Tuning an antibody Fv against an ABM domain protein

The starting design is an antibody Fv of 227 residues, and the modelling finds no convincing way for it to sit on its target, an ABM domain-containing protein from Streptomycetaceae. Every structure and binding outcome here is a prediction, with no experimental measurement behind it.

Target sequence: MAIIITFELAGVGQAQYDEAVDRLTGGAGLNRPSDWPVRGLVLHAAGPTPDGGWHVTDVWESREAFEHFAAVLMPILQEVGIPTTPPLVCEAYNVVH

Starting design: VH: QVQLVQSGAEVKKPGASVKVSCKASGYTFTRYFINWVRQAPGQGLEWMGEIYFDIGKAYYDEKFQGRVTMTRDTSISTAYMELSRLRSDDTAVYYCARRELKKHLGFPYWGQGTTVTVSS VL: DIQMTQSPSFLSASVGDRVTITCRASQSIDDDLAWYQQKPEKAPKRLIYKASTLQSGVPSRFSGSGSGTEFTLTISSLQPEDFATYYCQQYDDTRYTFGQGTKLEIK

This is the structural model for those sequences.
Amino acid sequence: MAIIITFELAGVGQAQYDEAVDRLTGGAGLNRPSDWPVRGLVLHAAGPTPDGGWHVTDVWESREAFEHFAAVLMPILQEVGIPTTPPLVCEAYNVVH
Amino acid sequence: QVQLVQSGAEVKKPGASVKVSCKASGYTFTRYFINWVRQAPGQGLEWMGEIYFDIGKAYYDEKFQGRVTMTRDTSISTAYMELSRLRSDDTAVYYCARRELKKHLGFPYWGQGTTVTVSS
Amino acid sequence: DIQMTQSPSFLSASVGDRVTITCRASQSIDDDLAWYQQKPEKAPKRLIYKASTLQSGVPSRFSGSGSGTEFTLTISSLQPEDFATYYCQQYDDTRYTFGQGTKLEIK
């Protein structure tokens, strides 16, 4: 079952996001799902929030795929100084792209 | 230069298990994946699964779910693949291959292969 | 799962020939494709990654092209050391799958 993952990251800016992306991809950047270190990413969108934080919305093809990614992600977030606030997780009832 | 050195050939009976090791050469950073790929005699390459070496999280191809276990020991830079309930059609050369977090590179580094023969 | 179909499965050619091996993906994989050469009793060796990027140290007679679902490996002038089995591999998403291989033999 595909899932939707939402991160709302107070106090996080583009510089921290870019650093995390750099470490996640080994410097390749995030231009498409295959740039990610693991399989199963359907969609990634990220950007600044009006209140000065950062938002990330992902769609993953399964919870298992996201948990595989989270294993890579968690140490990187700690190193960069991004809070490890639990994301909101929903089942993806409908995905259109 | 990254080198992967695998354990020696194994002969097993049907129903047994085999555990193949793959040791990375030298002093290595742990943020990479070790993949396992097998090749039956006269056949092509078949991906089995991968393990993230840093924390030991594994992901398996559905064909091998329930029979394969991938582990690692960071203290000796060694990954392991164990295949249980062996059958004669599990006879193959088993390769480990390292990939980086950047997947665009494919598998740049391969072990020499470990021949596993399953015969009654 | 993304299936990779190579053609031909077997190719007989002479030194100096130009050969082309094709690989078809069951769905778009953009350019997330690698080509490997495997000699008997040896591990595969990466020749090309990202569909067309030549691995350092690989002779320039090797080239790769394509994107989406259709890819080619071309050897412009076969040398004796090029007789081997060739595999494509996708690494776009889901799982890493290989084509069934193309065995290139001397005629």

Binder residues carry the prefix H: for the heavy chain or L: for the light chain, and residues without a prefix belong to the target. Numbering runs sequentially along each chain and follows no antibody scheme. Each candidate is built on, and compared with, the parent sequence, meaning the best design so far.

1. If the binder carried H:Y52K, would its binding to the target get stronger? Result: No, it is predicted to weaken. This substitution trades an aromatic ring in CDR-H2 for a flexible, positively charged chain. Neither version has a reliable pose, so no particular contact can be blamed. The parent sequence stays.

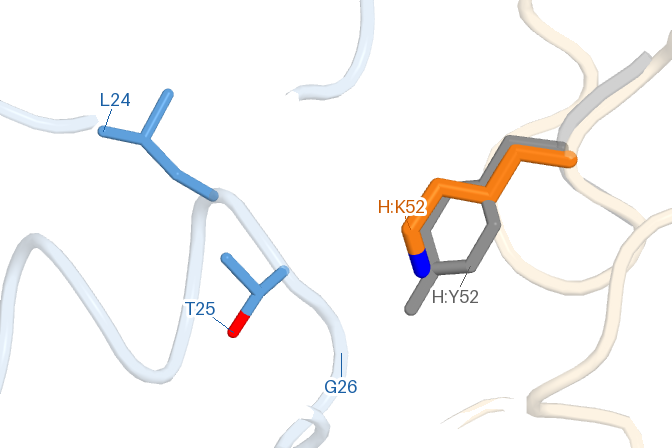
H:Y52K near target L24, T25 and G26, with the old binder laid onto the new pose, the old side chain in gray, the new one in orange and target residues in blue. The close-ups each come from a single predicted structure, whose polar contacts are dashed; some don't hold up in repeat predictions, and the text doesn't count them.

2. Is complex formation favoured or disfavoured by H:Y52S? Result: Disfavoured, in the prediction. Serine keeps a hydroxyl at this CDR-H2 position but gives up the ring and most of its packing surface. The placement of the binder remains uncertain, and tyrosine is kept.

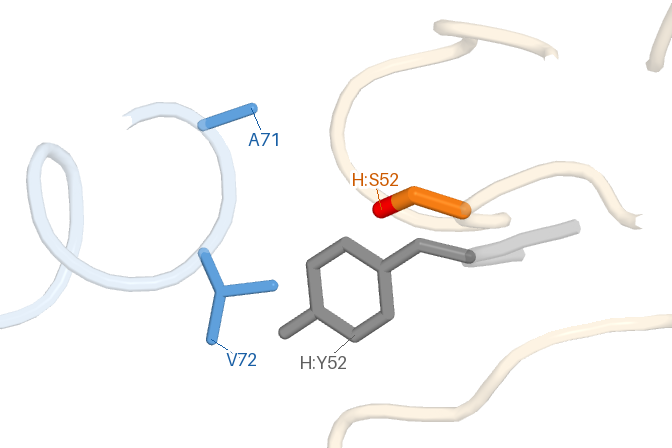
H:Y52S with target A71 and V72.

3. What does H:Y52W do to affinity for the target? Result: It lowers the predicted affinity. Tryptophan is aromatic too, but bulkier and without the hydroxyl. There is no dependable pose to consult, though the outcome suggests that a ring alone cannot stand in for tyrosine. The substitution is dropped.

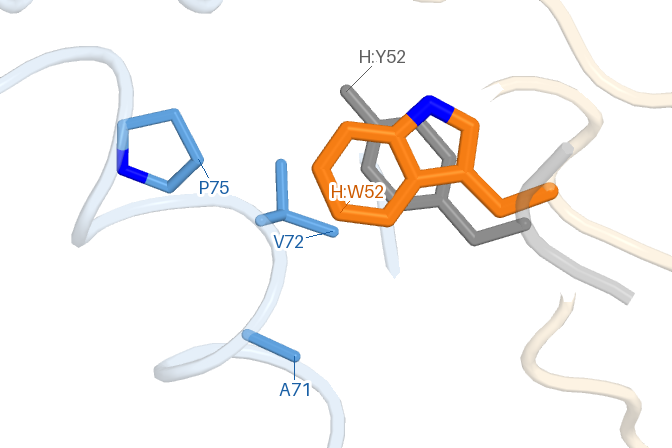
H:Y52W with target A71, V72 and P75.

4. Following H:K103F, how does the binder compare with the parent sequence? Result: It is predicted to bind worse. A positive charge in CDR-H3 gives way to a hydrophobic ring, and the binder still has no settled position from which to read contacts. Lysine stays.

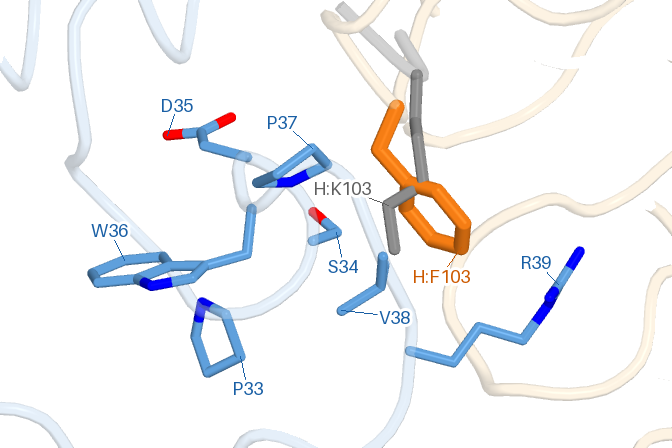
H:K103F beside the target stretch from P33 to R39.

5. What is the binding consequence of H:I55V with H:R99H? Result: Reduced binding is predicted. The first substitution trims a CDR-H2 side chain by one carbon, and the second replaces a long cation in CDR-H3 with a shorter, mostly neutral ring. The pose is unresolved and their effects cannot be separated. Neither is kept.

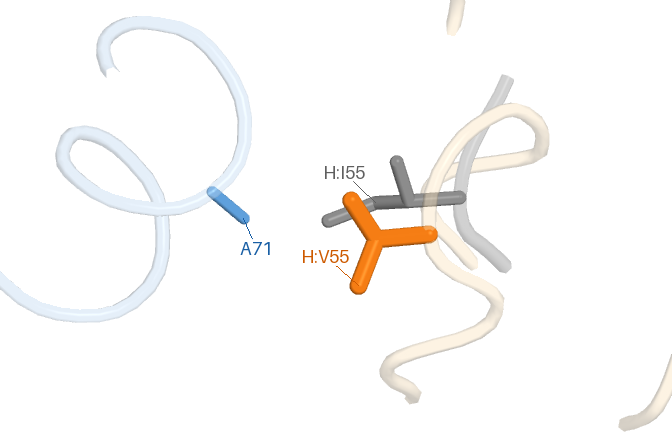
H:I55V with target A71.

6. Would the binder hold the target more strongly if it carried H:H104N? Result: No, modelled binding weakens. Asparagine swaps the imidazole ring in CDR-H3 for a small polar amide. No trustworthy contacts are available to explain the loss, and the parent sequence is unchanged.

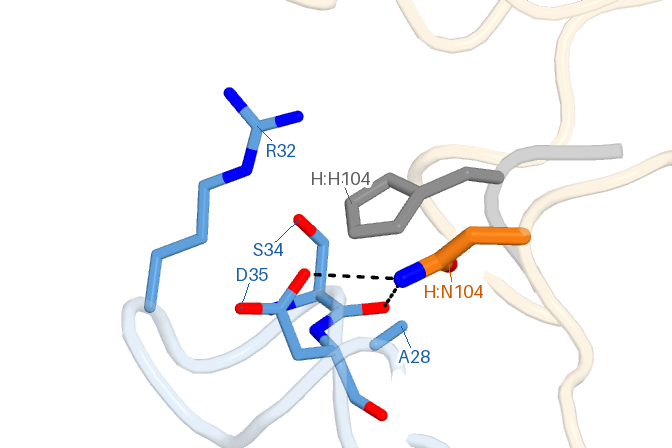
H:H104N with target A28, R32, S34 and D35.

7. Do H:L101E and H:K103R together favour or disfavour complex formation? Result: They are predicted to disfavour it. CDR-H3 takes an acid in place of a hydrophobic leucine, and one positive side chain in place of another. Without a firm pose or separate tests, the cause stays open. Both are discarded.

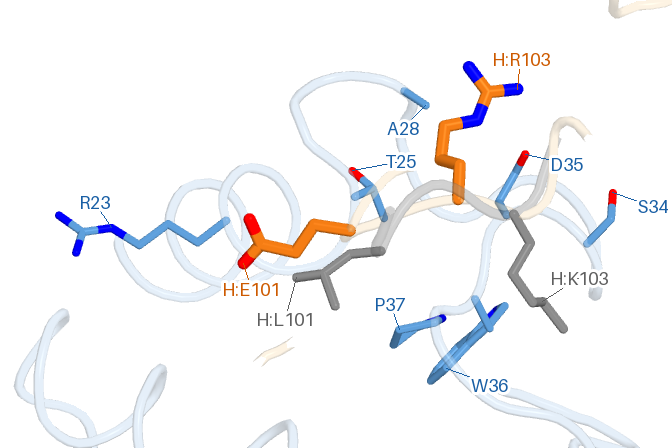
H:L101E and H:K103R with target residues including R23, T25, D35 and P37.

8. What does the pair H:R31S and L:R95E do to affinity? Result: It lowers the computed affinity. CDR-H1 loses a positive charge and CDR-L3 has one reversed, making the binder more negative overall. Its placement is still too uncertain to show which change matters, and both arginines stay.

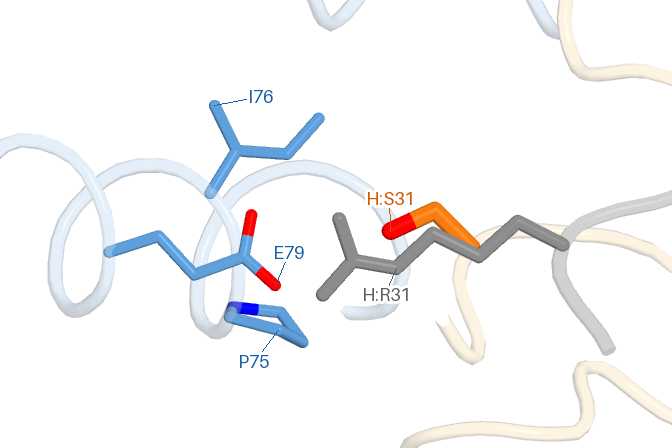
H:R31S with target P75, I76 and E79.

9. With H:H104P and L:D92G, how does the binder compare with the parent sequence? Result: It is predicted to bind far better, and a well-defined pose appears where there was none. H:P104 in CDR-H3 rests against P37 and R39 in a target loop, while L:G92 in CDR-L3 only grazes R39. Proline may stiffen CDR-H3 in a useful shape, and glycine may give CDR-L3 room or flexibility, but neither can be credited alone. This candidate becomes the parent sequence.

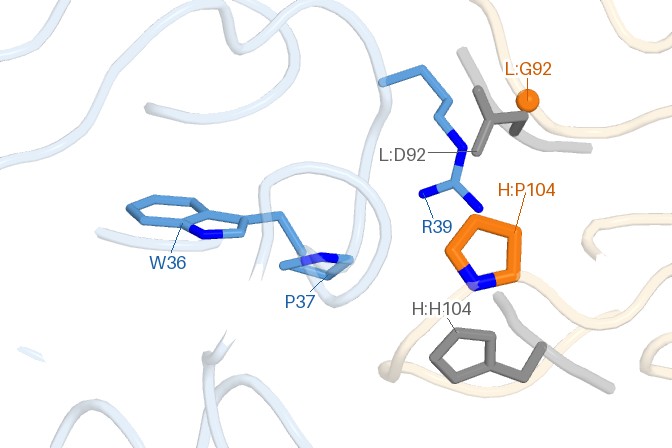
H:H104P and L:D92G with target W36, P37 and R39, the old binder laid onto the new pose.

10. What does the H:L101R variant mean for binding? Result: Greatly reduced binding is predicted. In the parent sequence, this CDR-H3 leucine lies against P37 and V72, bridging a target loop and a helix. With arginine, the pose becomes unreliable, probably because a charged group is poorly accommodated between those nonpolar side chains. Leucine stays.

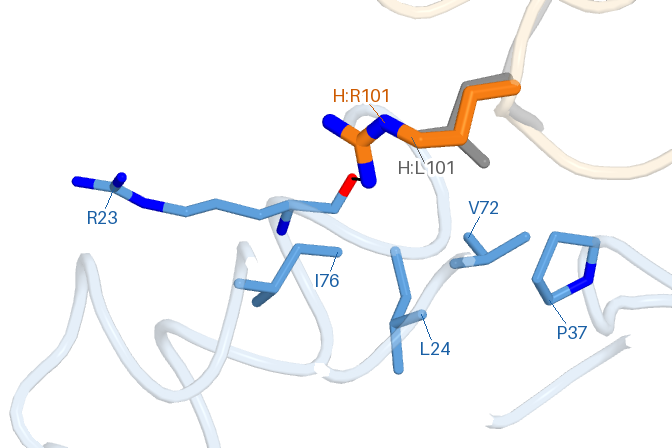
H:L101R with target R23, L24, P37, V72 and I76.

11. If the binder carried H:R99G, would binding get stronger? Result: No, it is expected to weaken sharply. H:R99 in CDR-H3 donates a hydrogen bond to the backbone of target P37. Glycine has no side chain to do this and may also loosen the loop, either of which could explain why the binder no longer docks convincingly. Arginine is retained.

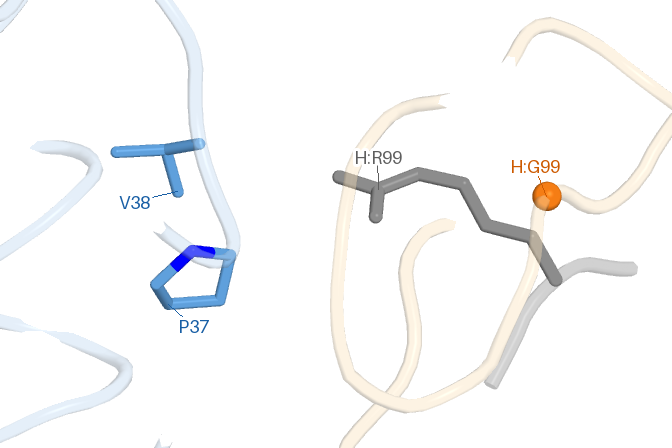
H:R99G with target P37 and V38.

12. Is complex formation favoured or disfavoured by H:Y52N with H:K103H? Result: Strongly disfavoured, in the model. In the parent sequence, H:Y52 covers A71 and V72 on a target helix. H:K103 hydrogen-bonds to the S34 backbone and leans on D35, though it also sits near the like charges of R32 and R39. The candidate has no clear pose, so any relief of that repulsion seems outweighed by losses at one or both positions. Neither substitution is kept.

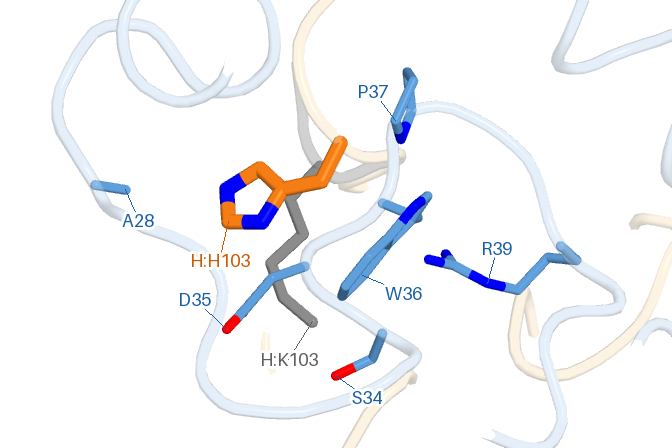
H:K103H with target residues including S34, D35 and R39.

13. What does H:K102V do to affinity for the target? Result: It lowers the predicted affinity. This CDR-H3 lysine only brushes L24, T25 and P37, whereas valine sits against T25 alone. That closer contact does not explain the loss, although a short, branched side chain may cover too little of the patch or suit the loop poorly. The parent sequence stands.

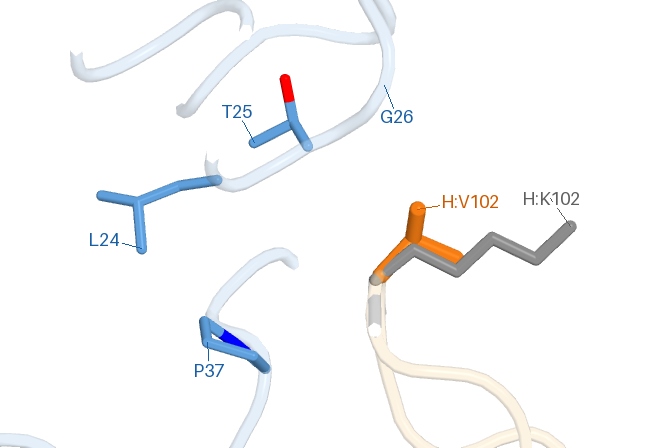
H:K102V with target L24, T25, G26 and P37.

14. Following H:I55Y, how does the binder compare with the parent sequence? Result: It is predicted to bind better. Isoleucine at this CDR-H2 position touches A71 and P75, and tyrosine keeps only A71. Elsewhere, H:F33 now meets target H68, H:K57 meets E67 and H:Y59 meets A65, while R39 loses its salt bridge to L:D32 and its packing with L:T94. The benefit may therefore come from the heavy chain settling against the helix more than from the tyrosine's own contact. H:I55Y joins the parent sequence.

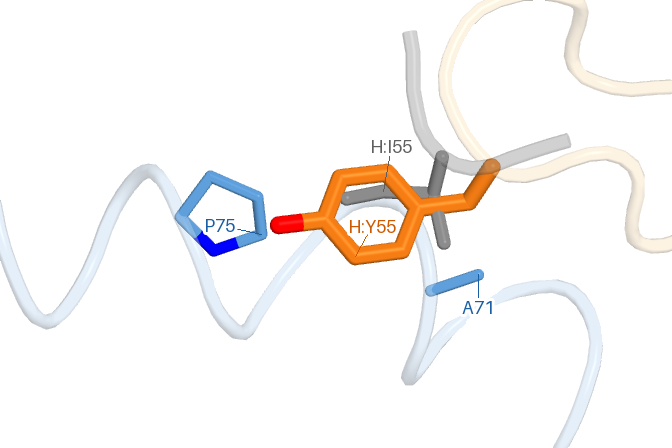
H:I55Y with target A71 and P75.

15. What is the binding consequence of H:Y52M? Result: Much reduced binding is predicted. Tyrosine spans A71 and V72, but methionine holds only V72, and the pose shifts. H:F33 parts from V38 and H68, and H:K57 from E67, although the salt bridge between L:D32 and R39 returns. Since lysine, serine and tryptophan also fare worse in the starting design, the position seems to need tyrosine's particular size and shape. Tyrosine stays.

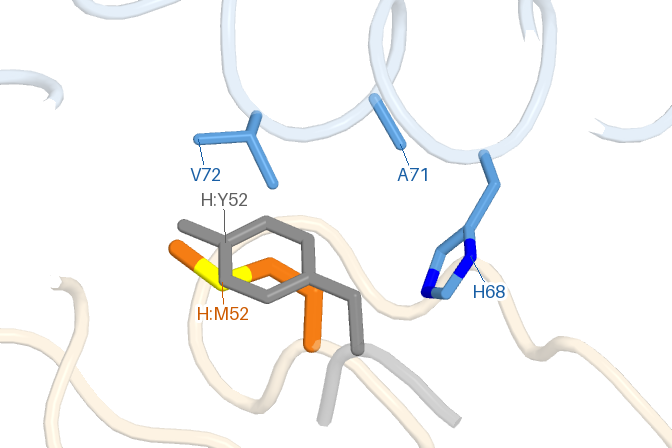
H:Y52M with target H68, A71 and V72.

16. Would H:Y52W together with H:L101V strengthen binding? Result: No, computed binding weakens greatly. In the parent sequence both residues press on V72, with H:Y52 also reaching A71 and H:L101 reaching P37. Enlarging one and shortening the other leaves no credible pose, which suggests that this patch demands fit as well as hydrophobicity. Each substitution's share of the loss is unknown, and both are dropped.

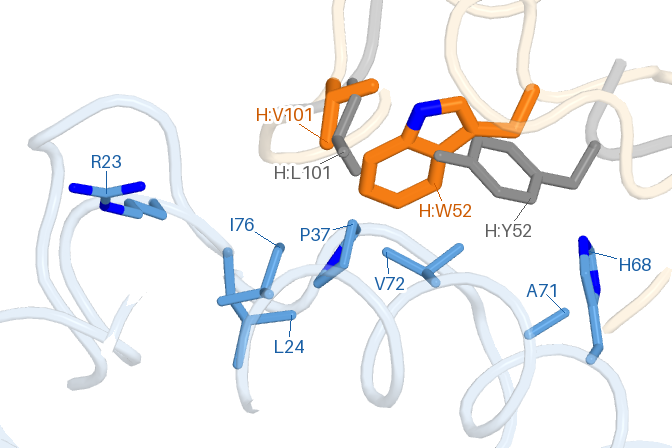
H:Y52W and H:L101V with target residues including P37, H68, A71 and V72.

17. Is complex formation favoured or disfavoured by H:K102F? Result: Favoured, in the prediction. Lysine skims L24, T25, G26 and P37, whereas phenylalanine lies against L24, T25 and G26. A broad, flat ring plausibly covers this stretch better than flexible lysine or short valine. L:D32 and L:T94 also regain their contacts with R39, while the packing of H:F33 with H68, H:K57 with E67 and H:Y59 with A65 is lost. The substitution is carried forward.

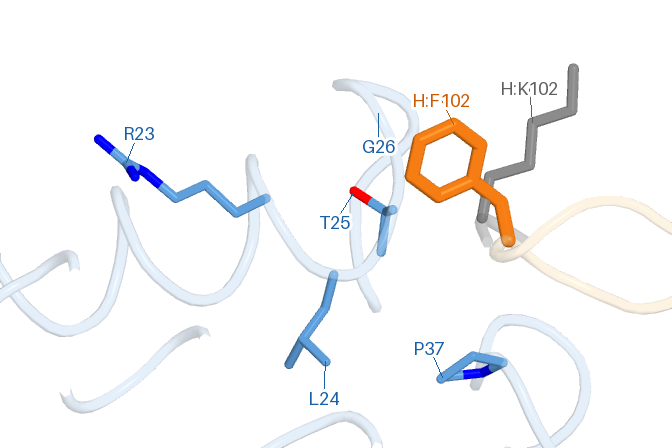
H:K102F with target R23, L24, T25, G26 and P37.

Candidate 17 is the best design overall. It carries H:I55Y, H:K102F, H:H104P and L:D92G, has a confidently modelled interface, and is predicted to bind far better than the starting design.

Final design: VH: QVQLVQSGAEVKKPGASVKVSCKASGYTFTRYFINWVRQAPGQGLEWMGEIYFDYGKAYYDEKFQGRVTMTRDTSISTAYMELSRLRSDDTAVYYCARRELFKPLGFPYWGQGTTVTVSS VL: DIQMTQSPSFLSASVGDRVTITCRASQSIDDDLAWYQQKPEKAPKRLIYKASTLQSGVPSRFSGSGSGTEFTLTISSLQPEDFATYYCQQYGDTRYTFGQGTKLEIK

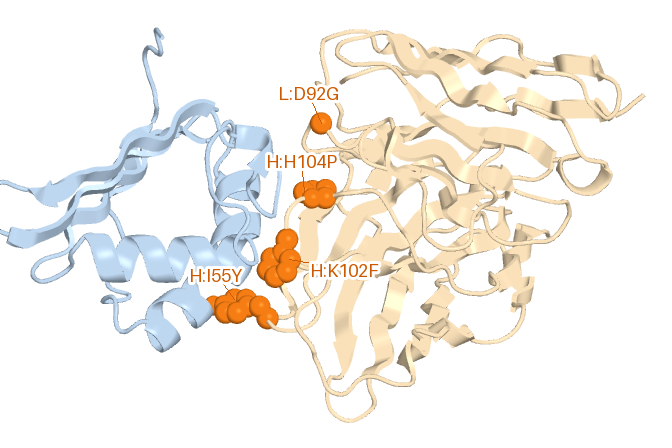
The whole final complex, with the target in pale blue, the binder in pale orange and the side chains that differ from the start as orange spheres.

So what does this target want from a binder? The predictions favour a CDR-H3 that grips the target loop around P37 and R39 and reaches the surfaces beside it. That means arginine at H:99 to hydrogen-bond to the P37 backbone, leucine at H:101 against V72, and an aromatic ring at H:102 across L24 to G26. Lysine at H:103 forms a salt bridge with D35 in the final model. Proline at H:104 rests on R39 and is favoured together with glycine at L:92, the two being tested only as a pair.

On the helix around A71 and V72, the predictions favour tyrosine at both H:52 and H:55. Complementary charges surround this nonpolar centre, pairing H:R31 with E79, H:K57 with E67 and L:D32 with R39. Hydrogen bonds link H:E50 to H68, L:T94 to E61 and the L:Y91 backbone to R39, while H:F33 lies against V38 and H:Y59 against E64 and H68. None of these surrounding residues is varied on its own, so their importance is less certain.

The predictions argue against replacing H:Y52, putting a charge at H:101, removing the side chain of H:R99, or using valine at H:102. Added hydrophobicity is no general recipe either: phenylalanine improves predicted binding at H:102, where it has a surface to cover, but lowers it at H:103 in the starting design.